The target was a bacterial HMA domain-containing protein, with this sequence: MNDLTFAVSGLTCQGCVRSVTKAIQKSDPQAQVEVNLDEMKLKAQTQLSAAELQARIEAAGFSGHEIAV

The starting binder was an antibody Fv, with a heavy and a light variable domain: VH: QVHLVQSGSELKKPGASVKVSCKASGYSITGNLIKWVRQAPGQGLEWMGWIFASTGFTAYAQGFTGRFVFSLDTSVDTAFLEISSLKTEDTGIYYCATVIYDPSPYSPSGDGYSDVWGRGTLVTVSS VL: QSVLTQPPSASGTPGQSVNISCSGSSSNIGSTNVYWYQQLPGTAPKLLIYRNNNRPSGVPDRFSGSKSDTSASLAISGLRSEDEADYYCATYDDDSDEELFGGGTKLTVL

Structure prediction before any mutation:
């Protein structure tokens, strides 16, 4: 289980937050995803690696990169 | 530096099976994903699907949901594509590819995003 | 069924510019990131543009990407004979949860 924080862009609404959450959960159904739209940050508790999480974010139509917290 | 080394060409008869390998060198496939892409002779690229090493998540494009199986052996950093019940229309070049993610600002790949492709494995299915 | 449409061919003379279009839909180009690949004869594809308009390290700035609404475009300025290749757009389709490739554009440099 990894705790990952990503700076994200392209997320503009709560519907988009649900879409990216579902995309991540397709690859890890137990993932816990929190998105702060004001800070443009995505936090995930997931078995996915940073590279795999980035791939799901990219597939959902957004961009992101891991940041240190 | 990262390489994906694919197994050599295969000549098969209809109804046979083939297993294509894709070995990672210069990085571990643990914590990474592999996608598979087919290119039939004289045709464009077709995404076949992907496999995520950390969760085992595997998805296939609609046209590849039956006879095509992706797998991984992380102990030897190798991804596999197995095709059963081969048909002549399976003839083509099969590529494996991965995305290299490196968040370091001094990464050789620039802003930490690049991809790596194997050179392809030609599978010829002919009666 | 989702399809990315590219012209099957394009041409230009050395030193000029060319644009290669990629037409999709709201479930793909309209909502997801666009990637462009160059495939030189007899070789594997190579990433040329990622996230609509970014170049990986080593790709010259004469290659640029853009998108608007449900269409994307690859622009190549200062054409050179080594640019003669097949070019593919790619994007993820939210409805099918699949990556799509365009049919490819064969660029000839005259």
């Amino acid at each position: 289980m990894n705790d990952l924080t990503f700076a994200v862009s392209g997320l503009t609404c709560q519907g988009c937050v649900r879409s990216v959450t579902k995309a991540i959960q397709k690859s890890d159904p137990q993932a816990q995803v929190e998105v702060n739209l004001d800070e443009m940050k995505l936090k995930a508790q997931t078995q996915l690696s940073a590279a795999e999480l980035q791939a799901r974010i990219e597939a959902a139509g957004f961009s992101g990169h891991e940041i240190a917290v | 530096q990262v390489h994906l080394v694919q197994s050599g060409s295969e000549l098969k008869k209809p109804g046979a099976s083939v297993k294509v390998s894709c070995k990672a060198s210069g990085y571990s496939i643990t914590g990474n994903l592999i996608k598979w892409v087919r290119q039939a002779p004289g045709q464009g690229l077709e995404w076949m699907g992907w496999i995520f090493a950390s969760t085992g998540f595997t998805a296939y494009a609609q046209g590849f949901t039956g006879r095509f199986v992706f797998s991984l052996d992380t102990s030897v950093d190798t991804a596999f594509l197995e095709i059963s019940s081969l048909k002549t229309e399976d003839t083509g070049i099969y590529y494996c590819a991965t995305v290299i993610y490196d968040p370091s600002p001094y990464s050789p790949s620039g802003d930490g995003y690049s991809d790596v492709w194997g050179r392809g494995t030609l599978v010829t299915v002919s009666s | 069924q989702s399809v990315l449409t590219q012209p099957p061919s394009a041409s230009g003379t050395p030193g000029q510019s060319v644009n290669i279009s990629c037409s999709g839909s709201s479930s793909n180009i309209g909502s997801t990131n666009v990637y462009w690949y160059q495939q030189l004869p007899g070789t594997a594809p190579k990433l040329l543009i990622y996230r609509n308009n970014n170049r990986p390290s080593g790709v010259p700035d004469r290659f640029s990407g853009s998108k608007s609404d449900t269409s994307a475009s690859l622009a190549i300025s200062g054409l050179r004979s080594e640019d003669e290749a097949d070019y593919y757009c790619a994007t993820y389709d939210d409805d099918s949860d699949e990556e799509l490739f365009g049919g490819g554009t064969k660029l000839t440099v005259l």

Residues are numbered sequentially along each chain, and binder residues are labelled heavy or light. The site centered on the target's helix from Ala50 to Ala59, extending to the loops at either end, the strand from Ser63 to Glu66, and Lys26 and Ser27 on another helix.

At the start, heavy CDR-H2 hydrogen-bonded to target Glu52 and Ser27, while heavy Phe52 rested against target Ser27, Leu48, Glu52 and Arg56. Light Asn33, Tyr35 and Arg51 converged on target Glu58, and light Asp97 formed salt bridges with target Lys26 and Arg56. Every structure and binding effect here was computed, so each is a model's plausible guess rather than a measurement.

When heavy Gly31Pro and light Tyr92Arg were applied to the starting design, our initial parent sequence, predicted binding weakened sharply. Heavy Gly31 had made a backbone hydrogen bond to target Ser49, and light Tyr92 had leaned on target Ala59. The variant could not be placed reliably. Proline may have strained the loop, or arginine may have been unwelcome near target Arg56.

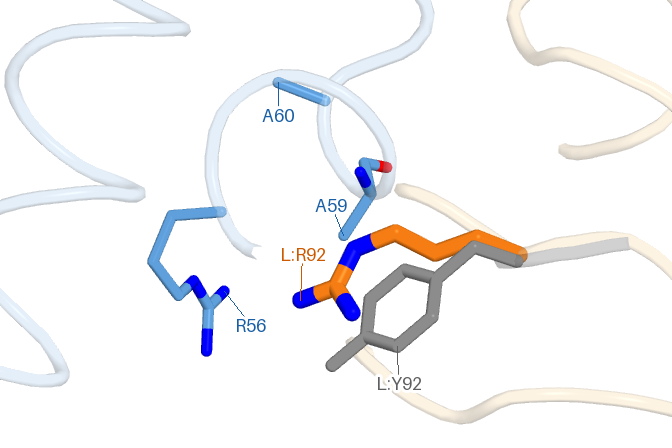
Light Tyr92Arg is overlaid on the parent pose near target Arg56, Ala59 and Ala60, with the old side chain gray, the new one orange and the target blue. Here and below, any dashes link polar atoms that lie close in one sampled model; the text counts only contacts that most of the models share.

For light Thr32Asn, the computed consequence was a large loss in complex formation. The threonine, in CDR-L1, had sat against target Gly61, and with asparagine no dependable arrangement emerged. Glycine offers mostly bare backbone, which perhaps suited a compact, branched side chain better than a polar amide.

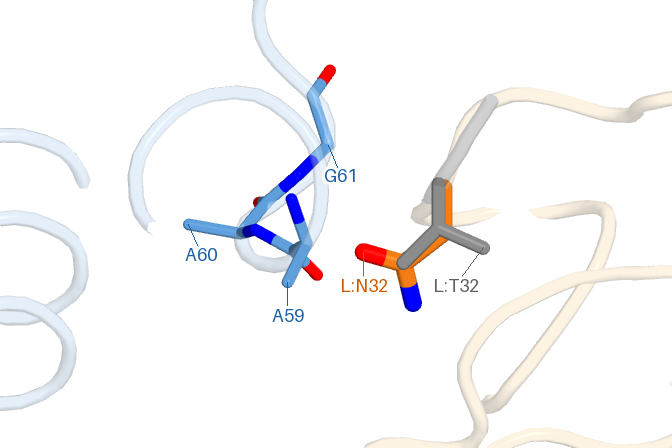
Light Thr32Asn is overlaid on the parent pose beside target Ala59, Ala60 and Gly61.

With heavy Ser54Gly and light Asp94Asn, the binder was expected to bind far worse. Heavy Ser54 had hydrogen-bonded to target Glu52 through both backbone and side chain, whereas light Asp94 only grazed target Ala59 and Ala60. The new pose was uncertain. Losing the serine hydroxyl seemed the likelier cause, though it was not tested alone.

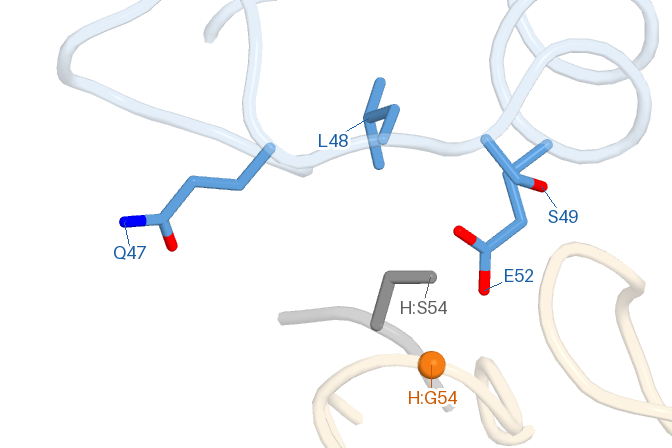
Heavy Ser54Gly is overlaid on the parent pose near target Gln47, Leu48, Ser49 and Glu52.

Next came heavy Thr55Pro with light Tyr92Phe, which greatly diminished modelled binding. Heavy Thr55 had hydrogen-bonded to the backbone of target Ser27 and nestled against target Asp28, Gln47 and Leu48. No trustworthy complex formed in the model. Proline cannot donate a hydrogen bond, a plausible explanation, but the light chain had also lost a hydroxyl near target Ala59.

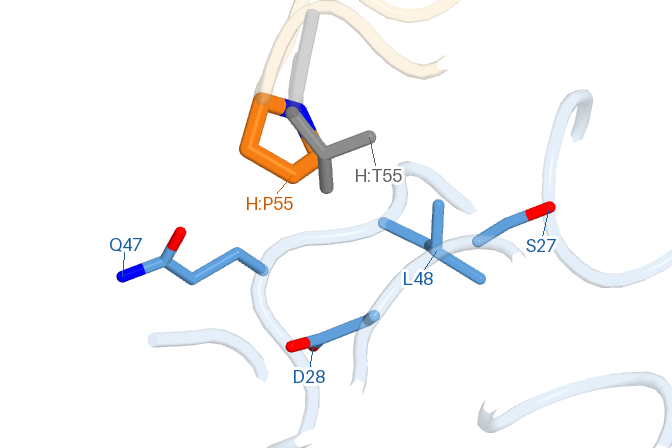
Heavy Thr55Pro is overlaid on the parent pose among target Ser27, Asp28, Gln47 and Leu48.

When heavy Asn32Tyr and light Thr32Asp were introduced, predicted binding fell steeply. Heavy Asn32 had only brushed target Ser49, Ala51 and Glu52, while light Thr32 had covered target Gly61. The model found no convincing placement. Tyrosine may have crowded the helix, and aspartate brought negative charge toward target Glu58.

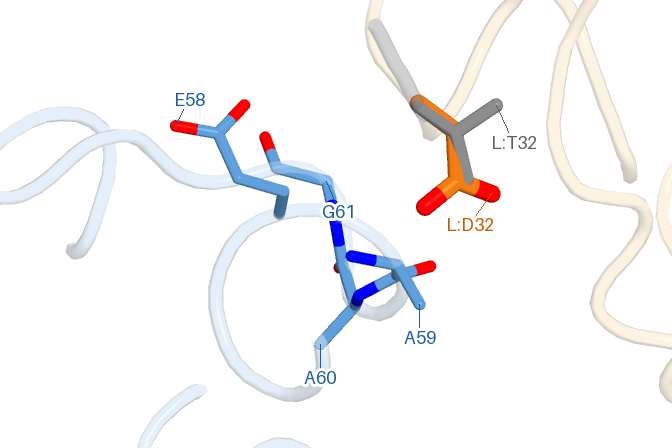
Light Thr32Asp is overlaid on the parent pose near target Glu58, Ala59, Ala60 and Gly61.

Heavy Tyr101Gly brought a clear loss in computed binding. This CDR-H3 tyrosine had lain across target Ala50, Ala51, Gln54 and Glu66 and hydrogen-bonded to the Glu66 backbone. Without it the pose became doubtful, presumably because glycine could neither cover that surface nor reach the strand.

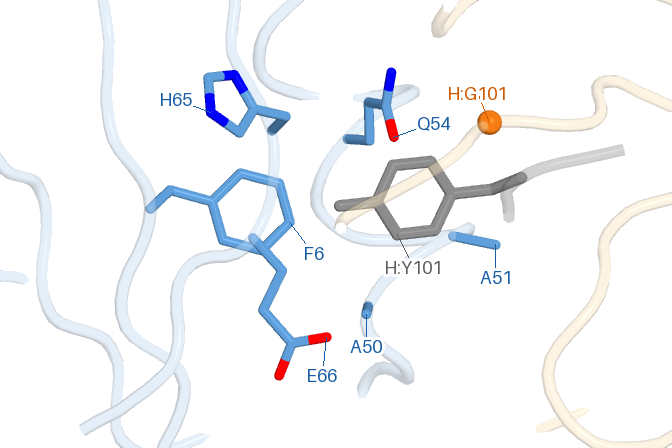
Heavy Tyr101Gly is shown with target Ala50, Ala51, Gln54 and Glu66.

Given heavy Gly31Phe and light Asp94Glu, the binder was predicted to bind much more poorly. The glycine had met target Ser49 through its backbone, and the aspartate had been peripheral. The variant had no reliable pose, so we could only speculate that a bulky ring fitted badly there, or that the longer acid disturbed CDR-L3.

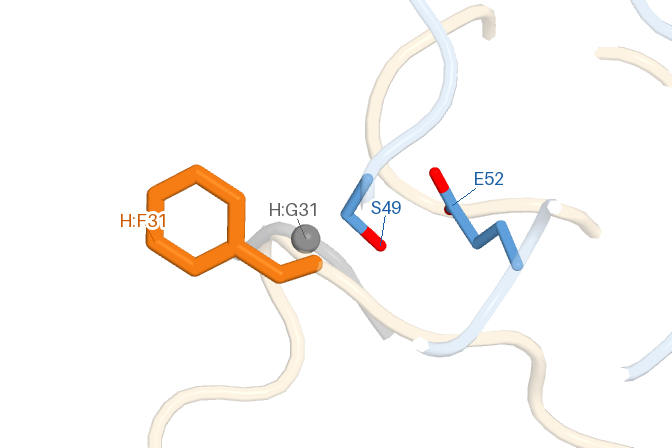
Heavy Gly31Phe is overlaid on the parent pose beside target Ser49 and Glu52.

Heavy Phe57Tyr was examined with light Thr32Ile, and predicted binding was enhanced. The heavy-chain ring still lay against target Lys26 and Ser27, and the isoleucine still covered target Gly61, although light Asn33 lost its hydrogen bond to the target Phe62 backbone. Isoleucine keeps threonine's branching at the beta carbon and adds nonpolar surface, which may have helped, but the credit belonged to the pair. This variant became the parent sequence.

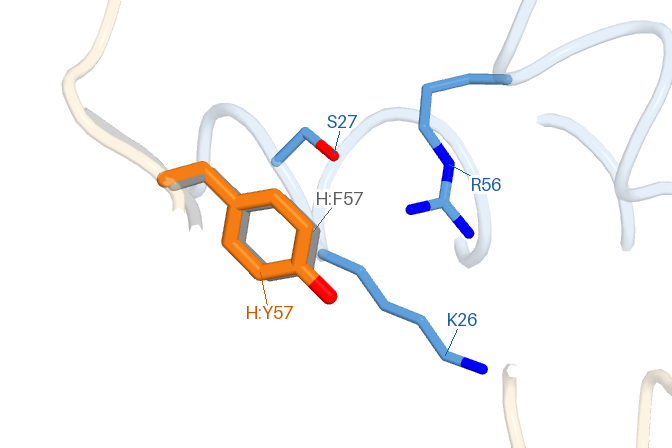
Heavy Phe57Tyr is shown with target Lys26, Ser27 and Arg56.

When heavy Thr55Arg and light Tyr92Asn were applied, the modelled interaction weakened severely, and the pose was unresolved. Arginine probably fitted poorly in threonine's niche by target Ser27 and Leu48, while asparagine removed the ring from target Ala59. Either could have been responsible.

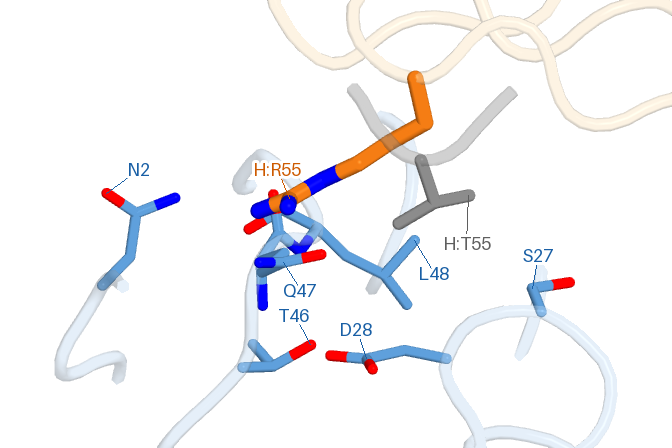
Heavy Thr55Arg is overlaid on the parent pose near target Ser27, Asp28, Gln47 and Leu48.

For heavy Ala53Ser with heavy Val99Ile, the consequence was a predicted gain. Serine kept alanine's backbone hydrogen bond to target Glu52. Valine had skimmed target Ala51, whereas isoleucine made no persistent contact. The contacts did not explain the improvement, which might have come from within the antibody's loops. Both mutations entered the parent sequence.

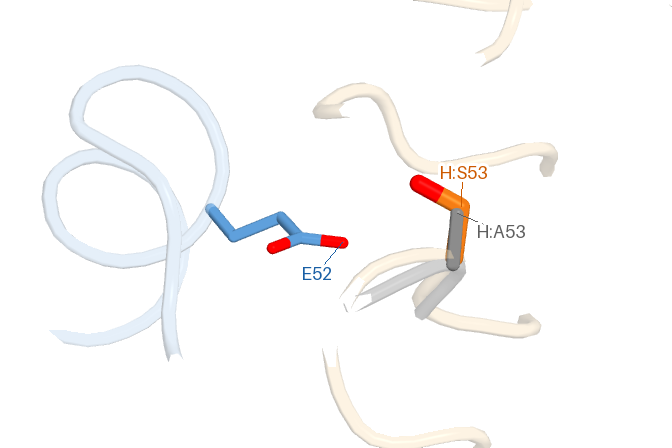
Heavy Ala53Ser is shown beside target Glu52.

With heavy Asn32His and heavy Leu33Trp, the binder was expected to fare far worse. Both original side chains had lightly touched the target helix around Glu52, and the variant could not be positioned with confidence. Light contact need not mean spare room, and the larger rings may have held the helix away.

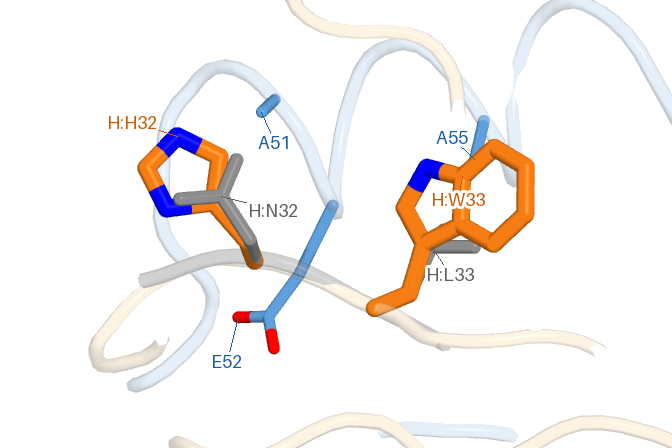
Heavy Asn32His and Leu33Trp are overlaid on the parent pose near target Ala51, Glu52 and Ala55.

Then came heavy Ser53Gly with heavy Ser54Asp, which sharply diminished computed binding. Both serines had hydrogen-bonded to target Glu52, and no credible pose survived their replacement. Aspartate would set an acid against an acid, and glycine may have loosened the turn. As with the earlier glycine at heavy 54, a hydroxyl donor was gone.

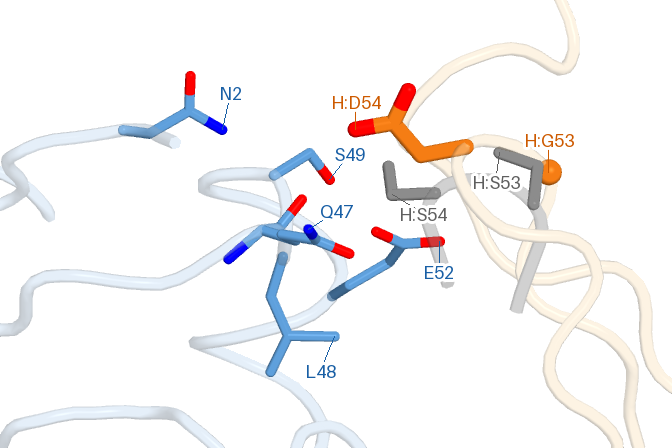
Heavy Ser53Gly and Ser54Asp are overlaid on the parent pose near target Leu48, Ser49 and Glu52.

When heavy Tyr57Phe and light Ser31Arg were applied, predicted binding persisted essentially unchanged. Phenylalanine rested on target Lys26 and Ser27 as tyrosine had, and arginine, like serine, scarcely reached target Gly61. Unless the effects cancelled, the tyrosine hydroxyl mattered little, hinting that light Ile32 had driven the earlier gain. The parent sequence was retained.

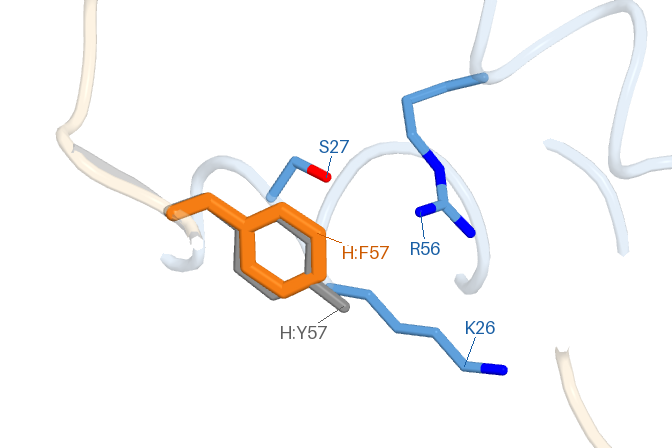
Heavy Tyr57Phe is shown with target Lys26, Ser27 and Arg56.

Heavy Gly31Lys with light Ile32Thr produced a predicted loss. Lysine preserved the backbone bond to target Ser49, and threonine still met target Gly61, but the neighbors shifted. Light Asn33 traded its hydrogen bond with target Ser63 for bonds to the Glu58 and Phe62 backbones and contact with Gly61. Light Arg51 lost its packing against target Glu58 and its bond to the Gly64 backbone. This again suggested a role for isoleucine, though lysine may have contributed.

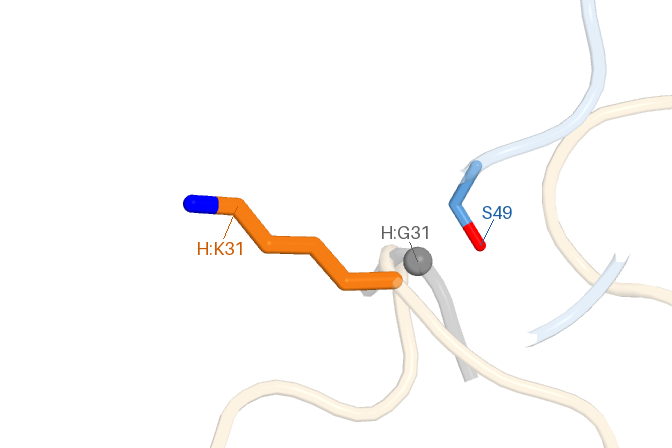
Heavy Gly31Lys is shown beside target Ser49.

Given heavy Tyr57Asn and light Ile32Leu, the binder was predicted to bind far worse, and its placement became unreliable. Asparagine removed the ring lying on target Lys26 and Ser27. Leucine kept a nonpolar side chain for target Gly61 but moved the branch outward. Shape may have mattered there, although the lost ring alone could have sufficed.

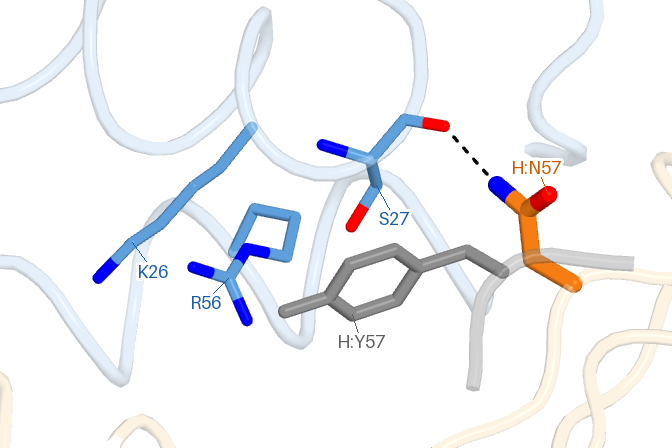
Heavy Tyr57Asn is overlaid on the parent pose near target Lys26, Ser27 and Arg56.

Light Tyr92His was examined alone, and it enhanced modelled binding. Histidine sat against target Ala59 as tyrosine had, while heavy Tyr101 picked up contact with target Ala51. The smaller, polar ring perhaps let the helix settle better between the chains. Arginine, phenylalanine and asparagine here had always accompanied other mutations, so their own effects remained unknown. Histidine joined the parent sequence.

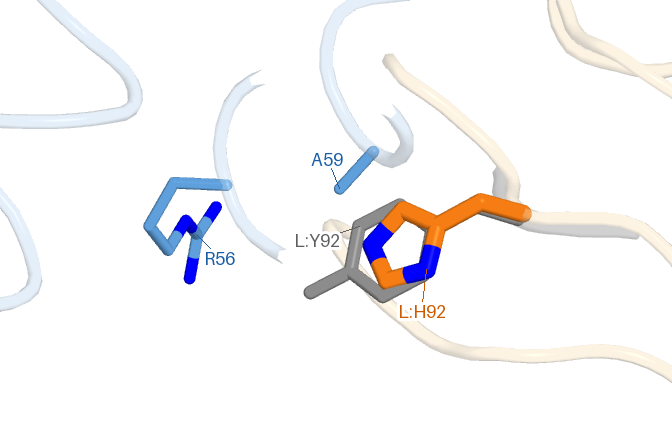
Light Tyr92His is shown with target Arg56 and Ala59.

When heavy Asn32Thr was applied, expected binding stayed about the same. Asparagine had brushed target Ser49, Ala51 and Glu52, and threonine brushed only Glu52. Those glancing contacts apparently contributed little, and the parent sequence stood.

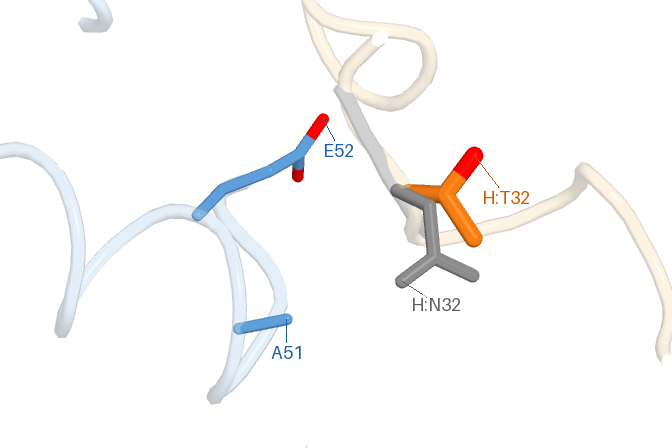
Heavy Asn32Thr is shown near target Ala51 and Glu52.

The best design carried heavy Ala53Ser, Phe57Tyr and Val99Ile with light Thr32Ile and Tyr92His. It had a confidently modelled interface and was predicted to bind far better than the starting antibody.

Its sequence was: VH: QVHLVQSGSELKKPGASVKVSCKASGYSITGNLIKWVRQAPGQGLEWMGWIFSSTGYTAYAQGFTGRFVFSLDTSVDTAFLEISSLKTEDTGIYYCATIIYDPSPYSPSGDGYSDVWGRGTLVTVSS VL: QSVLTQPPSASGTPGQSVNISCSGSSSNIGSINVYWYQQLPGTAPKLLIYRNNNRPSGVPDRFSGSKSDTSASLAISGLRSEDEADYYCATHDDDSDEELFGGGTKLTVL

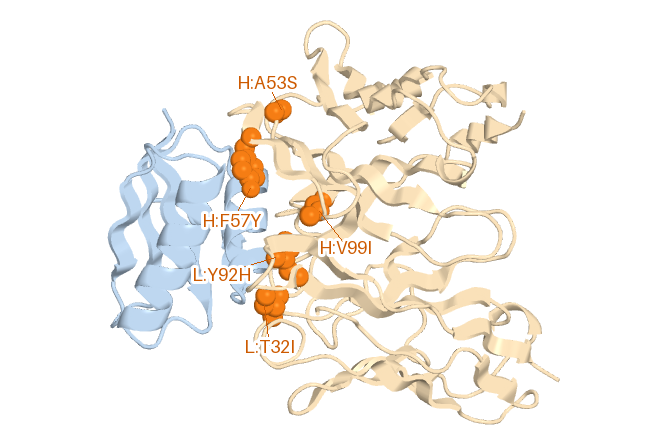
The final complex is shown with the target pale blue, the binder pale orange and the mutated side chains as orange spheres.

So what did this target want? On the heavy chain, the predictions favored small hydroxyl-bearing residues at 54 and 55, bonding to target Glu52 and the Ser27 backbone, with heavy 53 adding a backbone bond to Glu52. They favored an aromatic ring at heavy 57 against target Lys26 and Ser27, and tyrosine at heavy 101 spanning helix and strand. On the light chain, they favored a beta-branched residue at 32, apparently isoleucine best, over target Gly61, and histidine at 92 against target Ala59.

The modelled interface also rested on residues that were never varied: aromatic heavy Phe52, light Asn33, Tyr35 and Arg51 offering hydrogen bonds and positive charge to target Glu58, and acidic light Asp97 meeting target Lys26 and Arg56.

The predictions argued against removing the heavy Tyr101 ring or putting asparagine at light 32. Less firmly, since these mutations came in pairs, they disfavored replacing heavy Gly31, adding bulk at heavy 32 and 33, putting proline or arginine at heavy 55, and placing acids near target Glu52 or Glu58.